Q: How can a small protein grip a site that mixes strand backbone, which needs hydrogen-bond partners, with a helix bearing both nonpolar and charged side chains? The target is an ACT domain-containing protein from Tateyamaria.

Target sequence: MTVKDTHLMIAGMTPVLTEGTWVYCCETDLAKAAGLVPKAFSVMREAEGVTLILPQAVAAEQGYDTTLTMRLITLNVFSDLEGVGLTAAVAGALTEVDISCNVVAAYHHDHIFVPQEDAERAMEALVSAQAKASKV

Starting minibinder, 70 residues: SMDRMAVIVTYKGEFYVLYIAVEPNKNGEYEVAAKYLYEDEDGDFYVGRNEIEDDAFIQELADAYIEQNQ

A: The binder's first strand pairs with the backbone of target Pro15 and Leu17, and its third with target Met1 and Val3. Side chains from its strands cover the target helix around Val127 and Ala131. Every structure and outcome here reflects how a prediction model sees the interface, with nothing measured in a lab.

Q: What does Phe45Ile+Tyr65Glu, in the binder's fourth strand and helix, do?

A: This candidate comes out behind in the prediction. Ile45 keeps a backbone hydrogen bond to target Ser128 but stops packing against it, and Glu65 gives up tyrosine's contact with target Leu8. The binder also shifts, losing first-strand contacts. Removing either aromatic ring could be responsible.

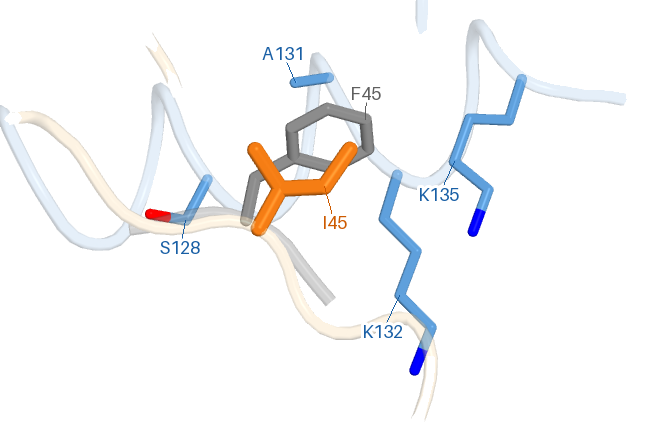
Phe45Ile, with the old side chain gray, the new one orange, and target Ser128, Ala131, Lys132 and Lys135 blue. Each close-up shows one of several predicted models, with close polar atoms joined by dashes; some don't hold up in repeat predictions, and the text doesn't count them.

Q: And Arg4His+Phe15Trp, in the first and second strands?

A: The modelled interface improves, making this the baseline, the design that further mutations build on. His4 keeps the backbone pairing with target Leu17 and adds packing against it. Trp15 reaches target Ala131, Ser134 and Lys135, whereas phenylalanine has no stable partner. Both new rings plausibly bury more surface, but their contributions cannot be separated.

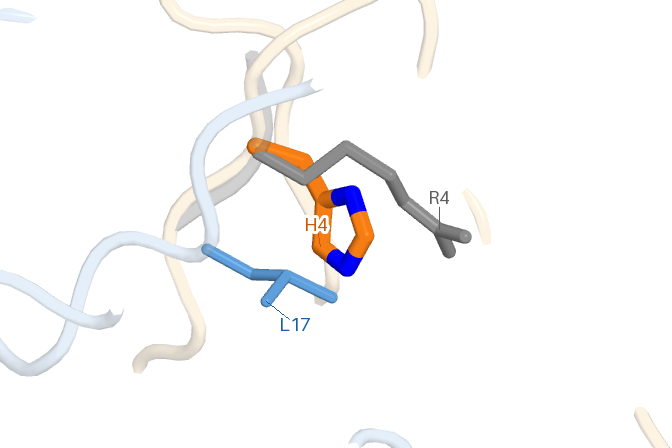
Arg4His beside target Leu17.

Q: What about Phe45Tyr, which adds only a hydroxyl?

A: It falls far behind in the prediction. Tyr45 still meets target Ser128, Ala131 and Lys132, but loses the Lys135 contact that phenylalanine makes in this baseline. Binder Glu39 also leaves that lysine, and binder Leu37 leaves target Val127. The hydroxyl may be hard to accommodate without disturbing nearby packing.

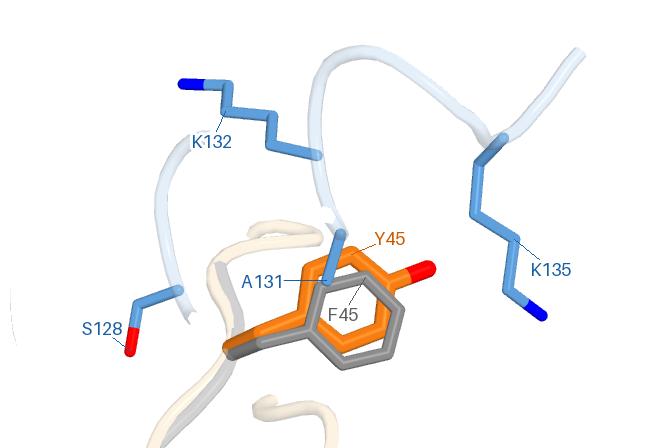
Phe45Tyr with target Ser128, Ala131, Lys132 and Lys135.

Q: How does Val17Leu, in the second strand, fare?

A: The modelled interface deteriorates sharply. Leucine touches target Val127 as valine does, but binder Leu37 and Val47 both lose hold of it. The longer side chain probably crowds a shared nonpolar patch.

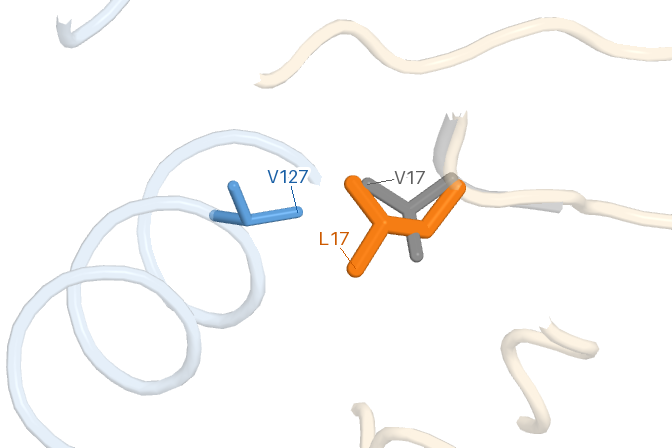
Val17Leu next to target Val127.

Q: What happens with Asp3Ser+Ile8Val, in the opening loop and first strand?

A: The pair comes out ahead in the prediction and joins the baseline. Like aspartate, Ser3 rests against target Thr18 and hydrogen-bonds to the Glu19 backbone. The smaller Val8 keeps target Gln130 and Ala131 but releases Val127, while binder Met2 loses a backbone hydrogen bond. These contacts do not explain the gain.

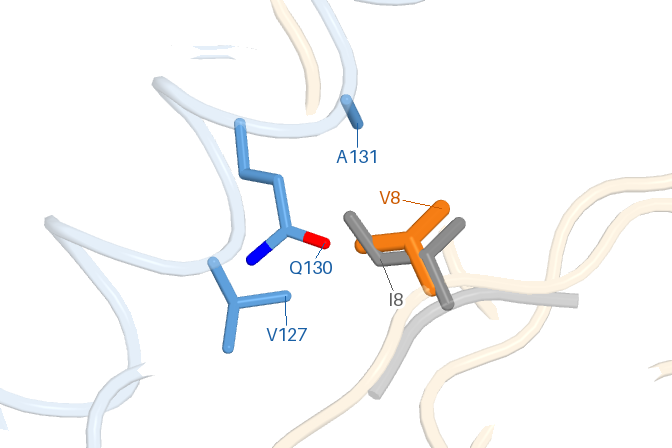
Ile8Val with target Val127, Gln130 and Ala131.

Q: And Trp15Phe+Asp44Asn, in the second and fourth strands?

A: The prediction puts it behind. Phe15 retains only target Lys135, letting go of Ala131 and Ser134. Neutral Asn44 replaces a salt bridge to target Lys132 with a hydrogen bond. Reduced coverage, lost charge pairing or both could matter.

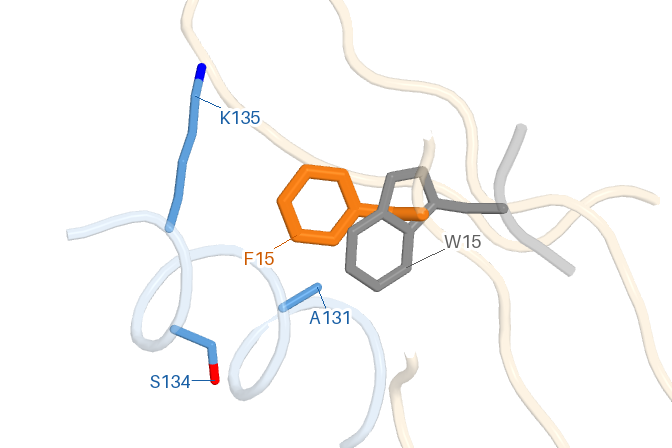
Trp15Phe with target Ala131, Ser134 and Lys135.

Q: What if Val8Asn puts a polar side chain in the first strand?

A: The prediction is about level, so valine stays. Asn8 hydrogen-bonds to target Gln130 and still touches Ala131. Meanwhile target Val127 loses binder Leu37 and Val47 but gains binder Ala6. New polar bonding may offset the lost packing.

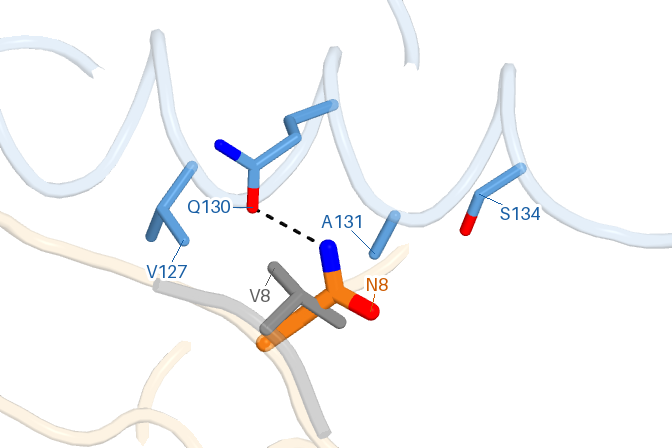
Val8Asn among target Val127, Gln130, Ala131 and Ser134.

Q: What does Met5Glu do in the same strand?

A: It improves the modelled interface and is carried forward. In the baseline, methionine lies against target Val16 alone. Glutamate keeps that contact, packs against target Thr14, and hydrogen-bonds to both Thr14 and Asn76. Binder Ala6 also settles against target Pro15. The carboxylate seems to satisfy polar groups that methionine leaves unused.

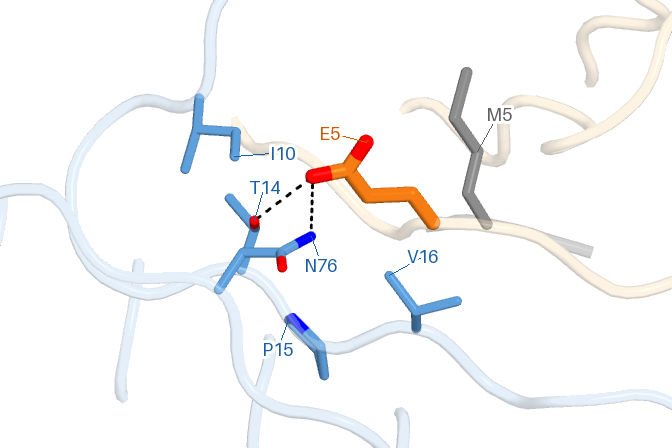
Met5Glu with target Ile10, Thr14, Pro15, Val16 and Asn76.

Q: How about Glu5Met+Lys35His, in the first and third strands?

A: This candidate ends up behind in the prediction. Met5 touches target Met9 and Val16 but forfeits the hydrogen bonds to Thr14 and Asn76. Lys35 only grazes target Glu120 and Glu124, and histidine finds no lasting partner. Given the result for Met5Glu alone, undoing it probably contributes.

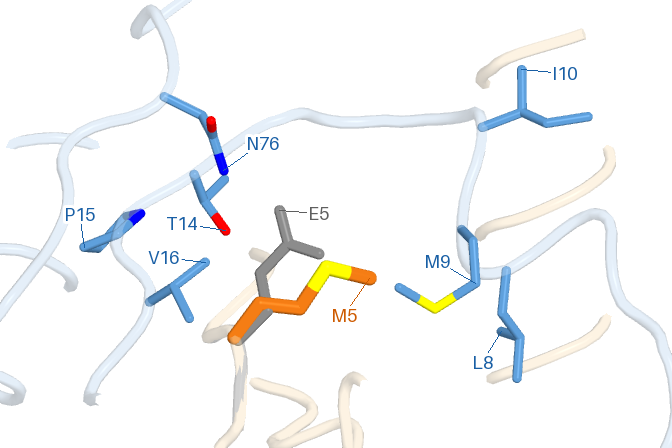
Glu5Met with target residues including Met9, Thr14, Val16 and Asn76.

Q: And His4Arg+Phe45Tyr, in the first and fourth strands?

A: The modelled interface deteriorates greatly. Arg4 trades packing against target Leu17 for a salt bridge to target Glu120, while Tyr45 stops packing against target Ser128 and Lys132. Tyrosine is the likelier cause, since it does badly alone, though arginine may share the cost.

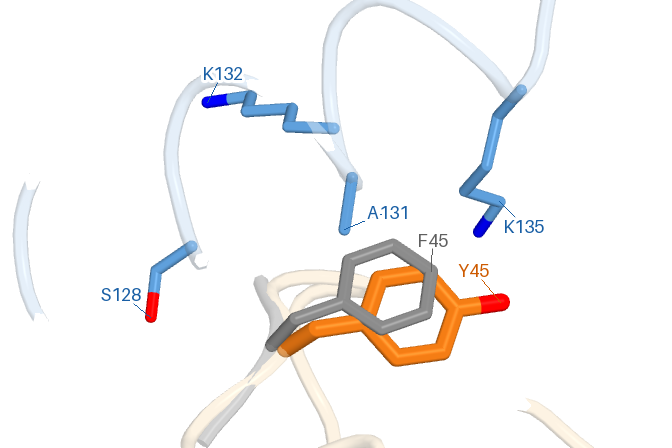
Phe45Tyr beside target Ser128, Ala131, Lys132 and Lys135.

Q: What comes of Glu5Asp+Val32Tyr, in the first and third strands?

A: It lands far behind in the prediction. The shorter Asp5 still hydrogen-bonds to target Thr14 but misses Asn76. Tyr32 loses both valine's backbone pairing with target Met1 and its packing against Val3. Too little reach at one position and too much bulk at the other are both plausible causes.

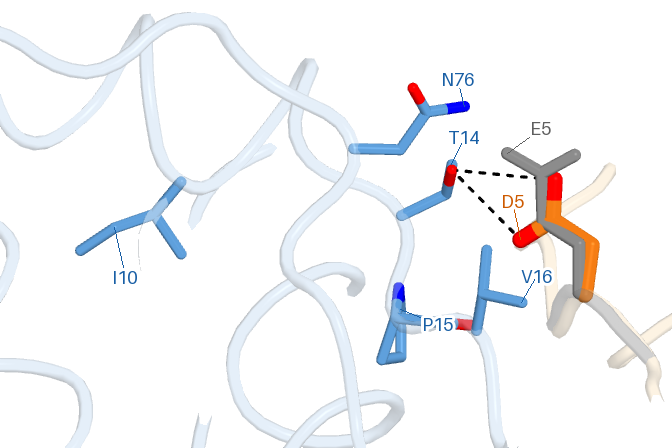
Glu5Asp with target Ile10, Thr14, Pro15, Val16 and Asn76.

Q: What about Ala6Thr, in the first strand?

A: There is a large deterioration in the modelled interface. Thr6 keeps the backbone bond to target Pro15, but its packing moves from that proline to target Met123 and Val127. Binder Val8 loses the backbone hydrogen bond it makes to target Gln130 in this baseline. A branched, partly polar side chain may fit poorly between the target's strand and helix.

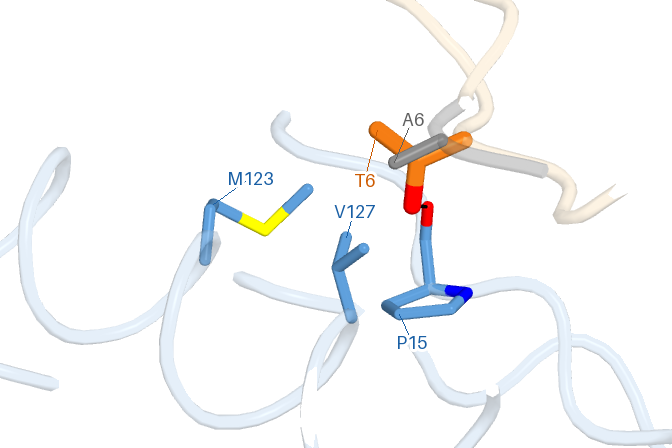
Ala6Thr with target Pro15, Met123 and Val127.

Q: How does Asp55Pro, in the binder's helix, compare?

A: It comes out roughly even in the prediction and is not kept. Proline loses aspartate's contact with target Met1, which suggests that this contact matters little.

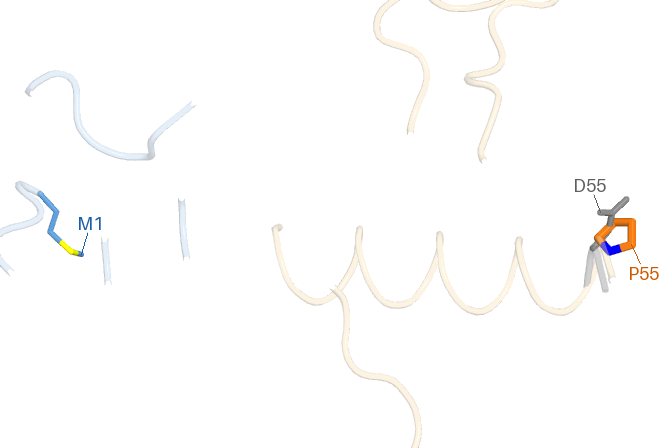
Asp55Pro near target Met1.

Q: And Ser3Thr, in the opening loop?

A: The modelled interface is essentially unchanged, so serine remains. Both residues touch target Thr18 and hydrogen-bond to the Glu19 backbone. The extra methyl group apparently adds little.

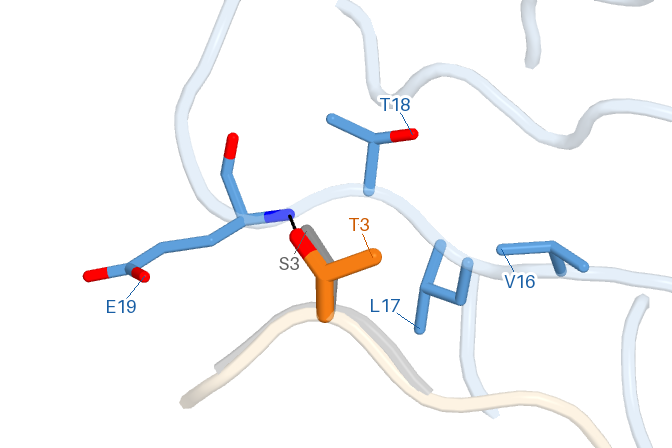
Ser3Thr alongside target Val16, Leu17, Thr18 and Glu19.

Q: What about Met2Tyr+Ser3Thr, both in that loop?

A: The prediction is again about level, and the baseline stands. Tyr2, like methionine, only brushes target Leu17 and Glu19, while Thr3 repeats serine's contacts.

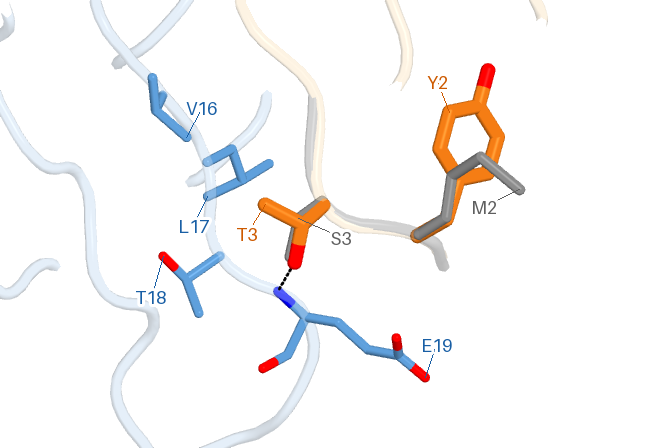
Met2Tyr+Ser3Thr alongside target Val16, Leu17, Thr18 and Glu19.

Q: What does Gly43Trp+Ala62Val, in the fourth strand and helix, do?

A: The modelled interface deteriorates. Trp43 leans on target Lys135, which glycine scarcely reaches, while Val62 loses alanine's faint contact with target Leu8. Binder Ala6 stops packing against target Pro15, and binder Val8 loses its backbone bond to target Gln130. Added bulk at either position may unsettle the first strand.

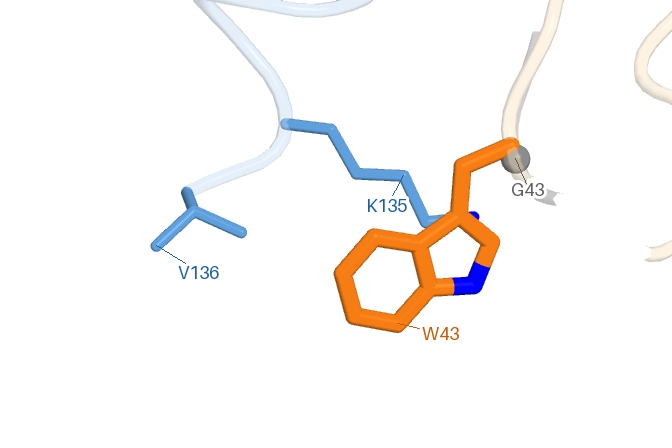
Gly43Trp with target Lys135 and Val136.

Q: Which design is best overall?

A: The one carrying Asp3Ser+Arg4His+Met5Glu+Ile8Val+Phe15Trp. It comes out far ahead of the start in the prediction, with a confidently modelled interface.

Final sequence: SMSHEAVVVTYKGEWYVLYIAVEPNKNGEYEVAAKYLYEDEDGDFYVGRNEIEDDAFIQELADAYIEQNQ

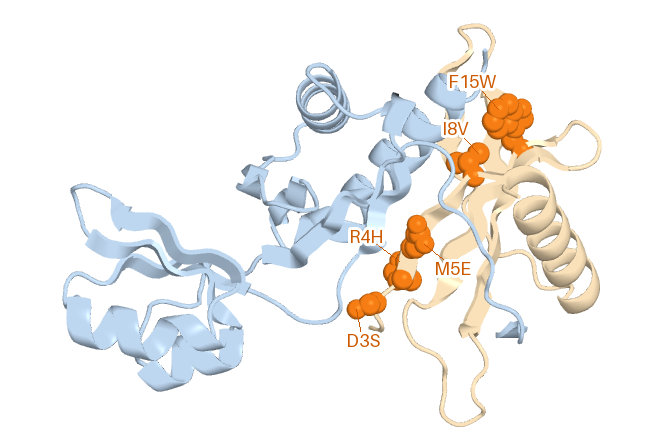
The whole final complex, with the target pale blue, the binder pale orange, and side chains that differ from the start as orange spheres.

Q: So what does this target want from a binder?

A: The predictions favor backbone pairing from binder positions 4, 6, 30 and 32, supported by closely fitting side chains. Single mutations give the clearest preferences: glutamate at 5 to reach target Thr14 and Asn76, small alanine at 6 against target Pro15, compact valine at 17 sharing target Val127 with binder Leu37 and Val47, and phenylalanine's nonpolar ring at 45 along the target helix.

Support for binder Ser3, His4, Val8, the broad Trp15 ring, compact Val32, acidic Asp44 and aromatic Tyr65 comes from paired mutations and is less certain. Positions 2, 3, 8 and 55 tolerate some variation. The predictions favor avoiding leucine at 17, threonine at 6 and tyrosine at 45, where even one added carbon or hydroxyl can accompany the loss of neighboring contacts.